The target was the putative HTH-type transcriptional regulator YezE.

Target sequence: MARPKEFNRDQVLEKAMGLFWEKGYDGSSVEDLVQCTGIGRGSLYDTFGDKHALYLAALDRYMSASSGPLTALQRYEGPFRDALRDFFEGRIEEAFSGPTRHGCFMVNAGIELAPHDSEVAAKVQAGLDETEEAFYHVLIKAQATGELSWKSDSHRLARFLLNTLLGIRVLSRAHPDRQMLQDIVETALATLG

Starting minibinder sequence: MFSKEDRKRLRKIIKDAYKFIEEENPSKEEAKEILRKRFKEFRDDPKKEELFDKVIDIYFKMR

The predicted pose of the binder on its target:
Amino acid sequence: MARPKEFNRDQVLEKAMGLFWEKGYDGSSVEDLVQCTGIGRGSLYDTFGDKHALYLAALDRYMSASSGPLTALQRYEGPFRDALRDFFEGRIEEAFSGPTRHGCFMVNAGIELAPHDSEVAAKVQAGLDETEEAFYHVLIKAQATGELSWKSDSHRLARFLLNTLLGIRVLSRAHPDRQMLQDIVETALATLG
Amino acid sequence: MFSKEDRKRLRKIIKDAYKFIEEENPSKEEAKEILRKRFKEFRDDPKKEELFDKVIDIYFKMR
Repeated sequence: MARPKEFNRDQVLEKAMGLFWEKGYDGSSVEDLVQCTGIGRGSLYDTFGDKHALYLAALDRYMSASSGPLTALQRYEGPFRDALRDFFEGRIEEAFSGPTRHGCFMVNAGIELAPHDSEVAAKVQAGLDETEEAFYHVLIKAQATGELSWKSDSHRLARFLLNTLLGIRVLSRAHPDRQMLQDIVETALATLG
Repeated sequence: MFSKEDRKRLRKIIKDAYKFIEEENPSKEEAKEILRKRFKEFRDDPKKEELFDKVIDIYFKMR
């Protein structure tokens, strides 16, 4: 049966993203992609290019779809520690709810491909920079409200919070333990003074 | 020492500043100038004024 060129590109990309998220780049064959997306090899190539181009598009979709929590964090209205706690608790809840048992796609991409793939490395770096900047914005606002000492090094603390987030995402995949992750969050918040 | 009430007031000032920017769509420098005049608390401490300016810079960058 011929594959219509009028398939929903976004739905196909979502399915491809799910496979790459589950199996990684090297673990996902073009045949796997054909089966999971339901469109033929020719249609995939015509729409996205090759497997690598499809992977880059999937990574972009993941980062776009996952930006909501960072935006909400930057626009918080209550005490900054509560905002950070809510943000991190949300990341923990993602690990124990729904079908996303594969950790963070961006982190997974960085570990698998970034050392040898400059295009993946660039996208991962941009995502890390965006995340660090979101934490920095929260900390600067907290300093402006007097909740955080103006003497605190908000740049260094933002780097620490980024590391905390990445650690939670790695541990959530490798050794999901809600209490352990909550202990990490409480300790990170305590370092903010 | 910042009281709970003082911190709550400062958070409201920042929230009101964001609302002003959304509603009036001023330039970044115009926003800073108007909000400095509107909120005298920022002018009694150079560090607070600098931090508020950074908050505004960041908000415009993220829009």

Every structure and binding outcome described here was predicted by computation, not measured.

The first round made Arg7Gln in helix 1 of the binder, where the arginine lay against the target's loop residues Gly146 and Glu147. The predicted effect was positive, and this became the working design. Glutamine kept both contacts, and binder Phe2 gained one with target Thr145. The arginine had formed no salt bridge with Glu147, so a shorter, neutral polar group probably fitted at little cost.

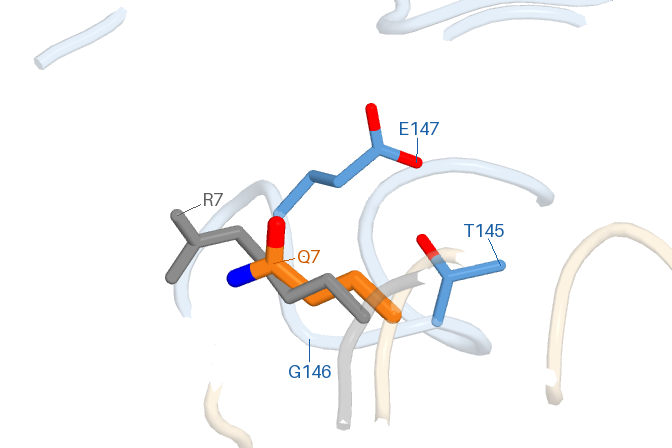
Arg7Gln is shown with the old side chain in gray, the new one in orange, and target Thr145, Gly146 and Glu147 in blue. Here and below, any dashes link polar atoms that lie close in one sampled model; only those that persist from model to model count as bonds in the text.

Arg11Tyr replaced a helix 1 arginine that touched target Gly78, Pro79 and Thr145 and formed a salt bridge with Glu147. Here the predicted effect was strongly negative. The binder could no longer be placed reliably, perhaps because a rigid, uncharged ring could neither pair with the glutamate nor fit between the two target loops.

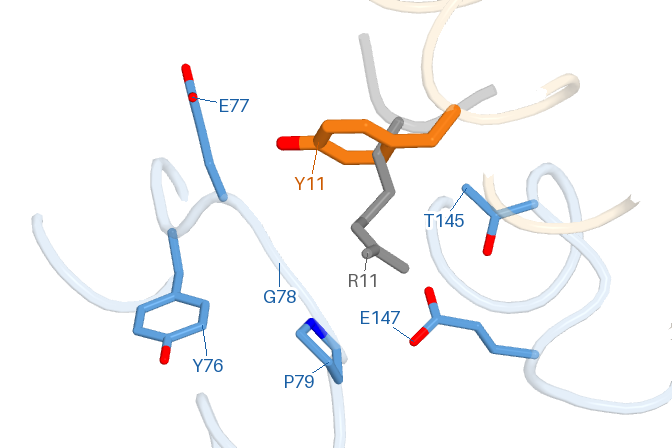
Arg11Tyr is shown near target Gly78, Pro79, Thr145 and Glu147.

Round three exchanged the same salt-bridging arginine through Arg11Asn, with a negative predicted effect. Asparagine reached only target Thr145, and binder Lys15 lost its packing against target Glu77. New contacts elsewhere apparently could not make up for the missing length and charge, so Arg11 stayed.

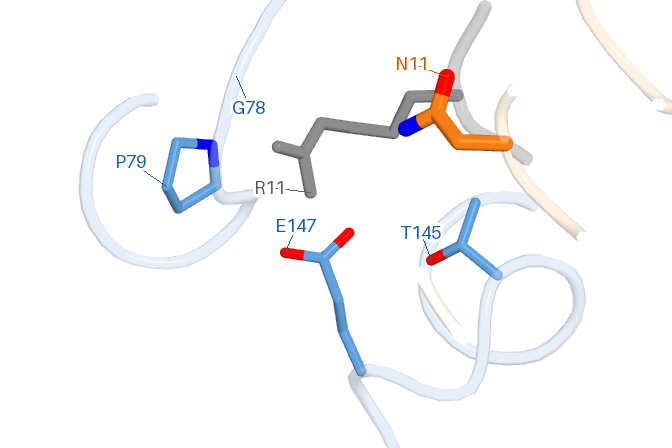
Arg11Asn appears with target Gly78, Pro79, Thr145 and Glu147.

Gln7Met returned to the glutamine beside target Gly146 and Glu147. The predicted effect was negative by a wide margin. Methionine touched the same two residues, so the contacts did not explain the drop, though a hydrophobic side chain may be poorly suited to loop backbone and a carboxylate.

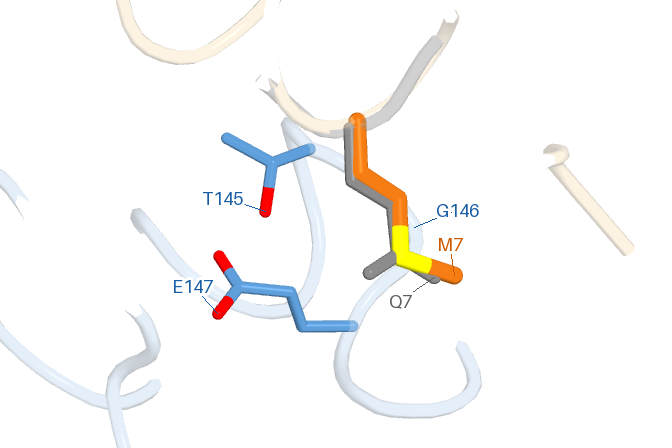
Gln7Met is drawn beside target Thr145, Gly146 and Glu147.

In helix 3, Ile58Thr altered a residue resting on Tyr136, His137 and Ile140 of a target helix. The predicted effect was neutral, and the working design kept isoleucine. Threonine gave up Ile140 but made a hydrogen bond to His137, plausibly an even trade of hydrophobic contact for polar contact.

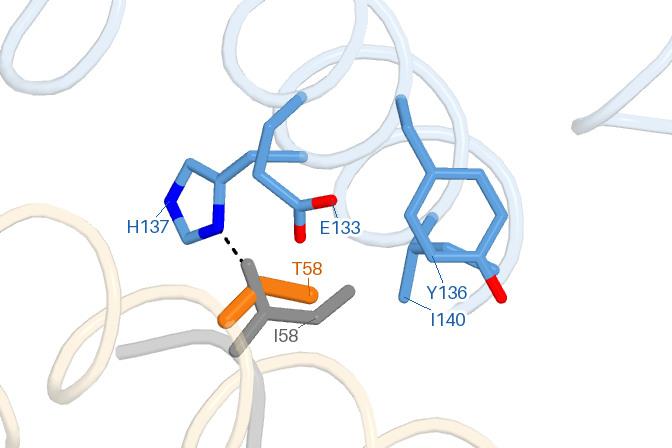
Ile58Thr is shown with target Tyr136, His137 and Ile140.

Round six combined Ile14Val and Lys61Ala. Ile14, in helix 1, only grazed target Lys141, Ala144 and Thr145, while Lys61, in helix 3, formed a salt bridge with target Glu133. The prediction was essentially unchanged, and neither mutation was kept. Valine settled against Lys141, and alanine had no lasting contact. Either that salt bridge mattered little or the valine offset its loss.

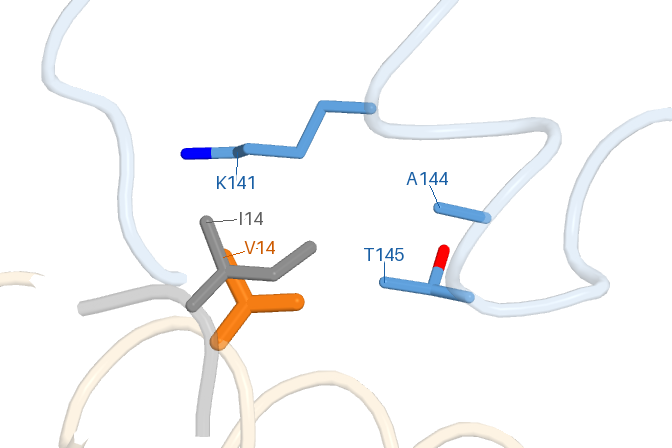
Ile14Val appears beside target Lys141, Ala144 and Thr145.

Leu10Ala shortened a helix 1 side chain that touched target Thr145. Its predicted effect was positive, and it joined the working design. Alanine still reached Thr145, and binder Lys48 now met target Trp150. Less bulk here may have let the binder seat itself more comfortably.

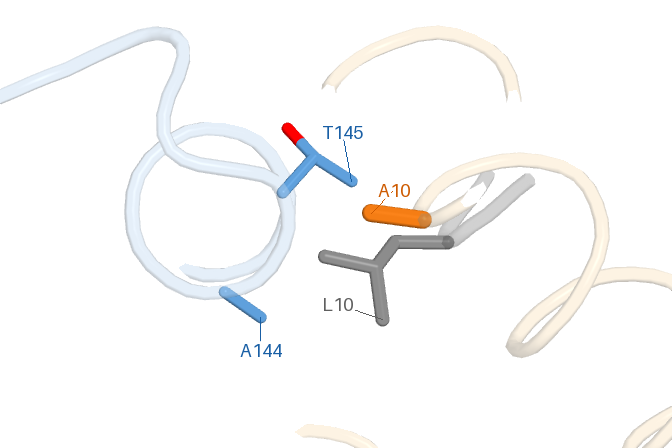
Leu10Ala is drawn with target Ala144 and Thr145.

Next came Lys54Arg, at a helix 3 lysine lying against target Ile140. The predicted effect was negligible, so lysine remained. Arginine held the Ile140 contact and added a hydrogen bond to target Tyr136, which may have gained little in competition with water.

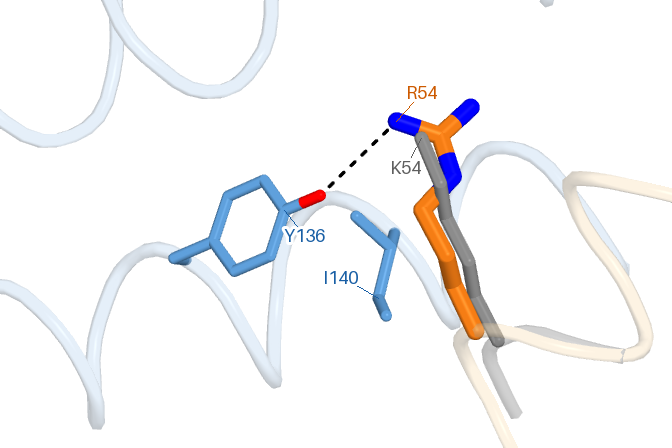
Lys54Arg is shown near target Tyr136 and Ile140.

Round nine paired Phe2Trp with Lys48Gly. Phe2, in the binder's N-terminal loop, touched target Thr145 and Gly146, and Lys48, in helix 3, touched target Trp150. Together they had a neutral predicted effect and were not carried forward. Tryptophan preserved the phenylalanine's contacts, glycine lost Trp150, and binder Arg11 gained packing against target Glu147. Another aromatic ring seemed acceptable at position 2, although opposing effects could have cancelled.

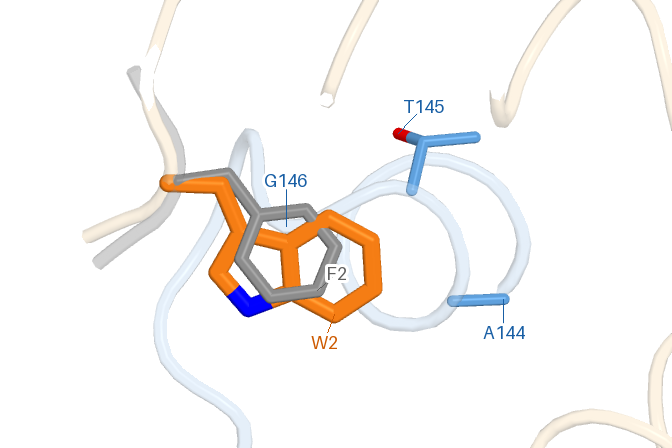
Phe2Trp appears with target Ala144, Thr145 and Gly146.

Arg11Leu and Leu51Phe were then made together. Arg11 spanned target Gly78, Pro79 and Thr145 while pairing with Glu147, and Leu51, in helix 3, sat against target Ile140, Gln143 and Ala144. A large negative predicted effect followed, and no dependable binding arrangement emerged. Losing the arginine could account for this, given its earlier substitutions, but crowding by the phenylalanine could also have contributed.

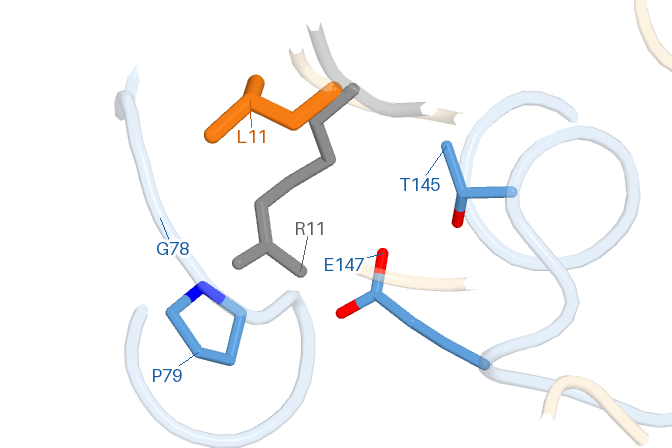
Arg11Leu is laid onto the earlier design's pose, near target Gly78, Pro79, Thr145 and Glu147.

Gln7Arg put the starting residue back in place of the glutamine touching target Gly146 and Glu147. The predicted effect was negative. Arginine made the same contacts, again without a salt bridge. These did not explain the difference, but the result agreed with the first round, and Gln7 stayed.

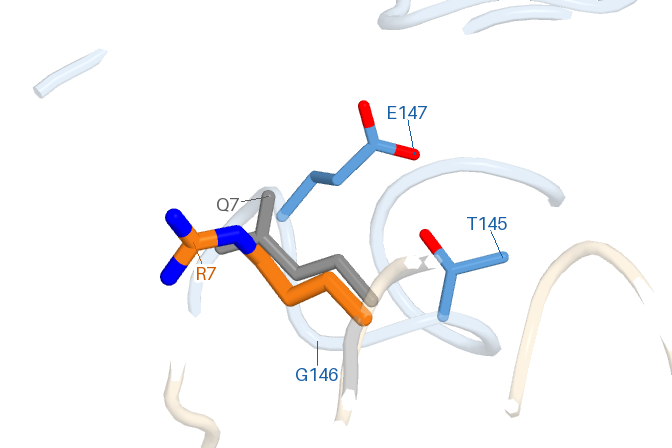
Gln7Arg is drawn near target Thr145, Gly146 and Glu147.

Round twelve made two helix 3 mutations, Lys48Leu and Ile58Leu. At this stage the lysine touched target Trp150, and the isoleucine touched target His137 and Ile140. The pair had a positive predicted effect and entered the working design. Leu48 reached target Ala144 as well as Trp150, and Leu58 added target Tyr136. Binder Phe2, Asp45 and Leu51 also closed in on Trp150. Better burial of that indole ring was a likely reason, though neither mutation was tested alone.

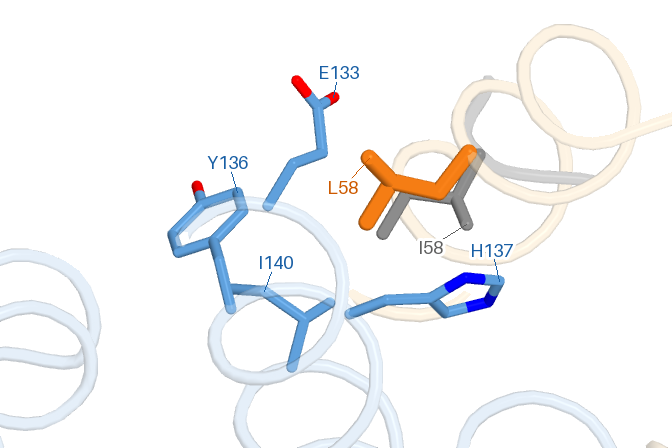
Ile58Leu is shown with target Tyr136, His137 and Ile140.

Phe52Tyr added a hydroxyl to a helix 3 ring in contact with target Ala144. No appreciable change was predicted, and phenylalanine was retained. Tyrosine still touched Ala144, suggesting there was room for the hydroxyl. Among other shifts, binder Phe2 and Asp45 lost target Trp150, while binder Leu51 gained target Ile140.

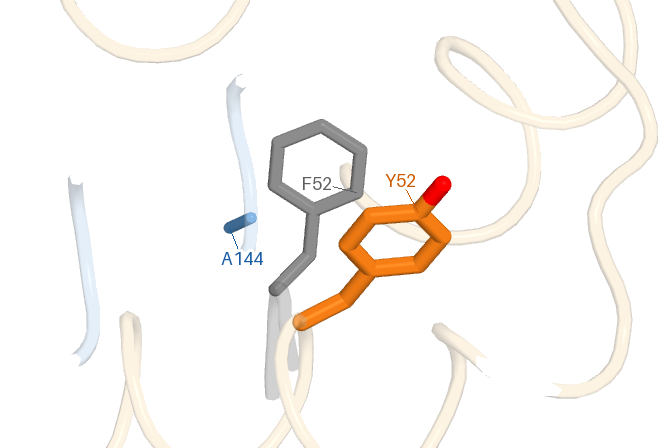
Phe52Tyr appears beside target Ala144.

Ala10Gln and Tyr18Trp came together in helix 1, where the alanine touched target Thr145 and the tyrosine only brushed target His137 and Lys141. Their predicted effect was sharply negative, and the binder's position became uncertain. Both mutations added bulk. Crowding at position 10 would fit the earlier advantage of alanine over leucine, but the tryptophan could equally have been responsible.

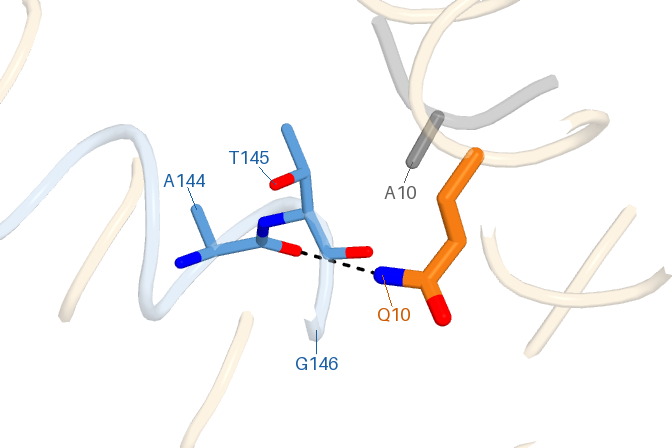
Ala10Gln is drawn with target Ala144, Thr145 and Gly146.

Round fifteen combined Leu48Phe and Tyr59Ile in helix 3. Leu48 lay against target Ala144 and Trp150, and Tyr59 made glancing contact with target Arg75 and His137. The predicted effect was negative, so both were dropped. Phenylalanine kept the leucine's partners, and isoleucine only skimmed His137. Binder Glu22 gained a salt bridge with Arg75, while binder Phe2 and Asp45 lost Trp150. Those losses had been tolerated with Phe52Tyr, so the cause remained unclear.

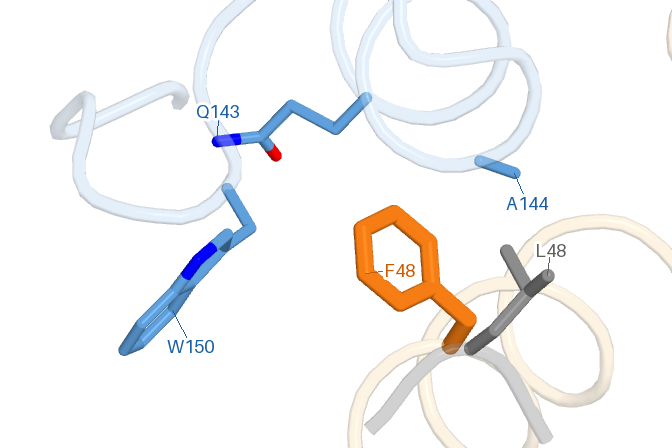
Leu48Phe is shown near target Gln143, Ala144 and Trp150.

Phe2Ile replaced the loop residue that now touched target Thr145, Gly146 and Trp150 and shared a backbone-to-backbone hydrogen bond with Gly146. The predicted effect was strongly negative. Isoleucine touched only Gly146, without the hydrogen bond, and binder Asp45 and Leu48 lost their target contacts too. A shorter, β-branched side chain probably could not span the target loop as a ring could.

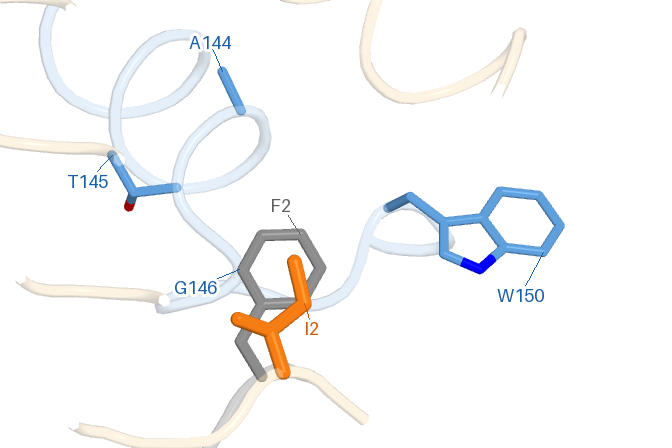
Phe2Ile appears with target Thr145, Gly146 and Trp150.

The best design overall was the working design from round twelve, carrying Arg7Gln, Leu10Ala, Lys48Leu and Ile58Leu. It ranked far above the start, and its interface was predicted with confidence.

Final sequence: MFSKEDQKRARKIIKDAYKFIEEENPSKEEAKEILRKRFKEFRDDPKLEELFDKVIDLYFKMR

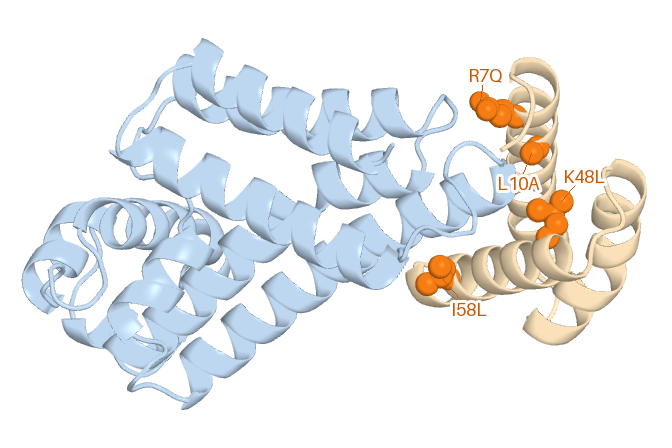
The whole final complex is shown with the target in pale blue, the binder in pale orange, and side chains that differ from the start as orange spheres.

The predictions favored a binder that gripped the target from Thr145 to Trp150. That meant an aromatic ring at binder position 2, a neutral polar glutamine at 7, a small residue at 10, and an arginine at 11 to reach target Gly78 and Pro79 and pair with Glu147. In helix 3, they favored leucines at 48 and 58, taken together, which joined binder Leu51, Phe52 and Val55 in a hydrophobic face over target Tyr136, His137, Ile140, Ala144 and Trp150. Extra hydrogen bonds from binder positions 54 and 58 brought no predicted gain. The changes to avoid, by these predictions, were replacing Arg11, putting methionine or arginine at 7, putting isoleucine at 2, enlarging 10 and 18 together, and combining phenylalanine at 48 with isoleucine at 59.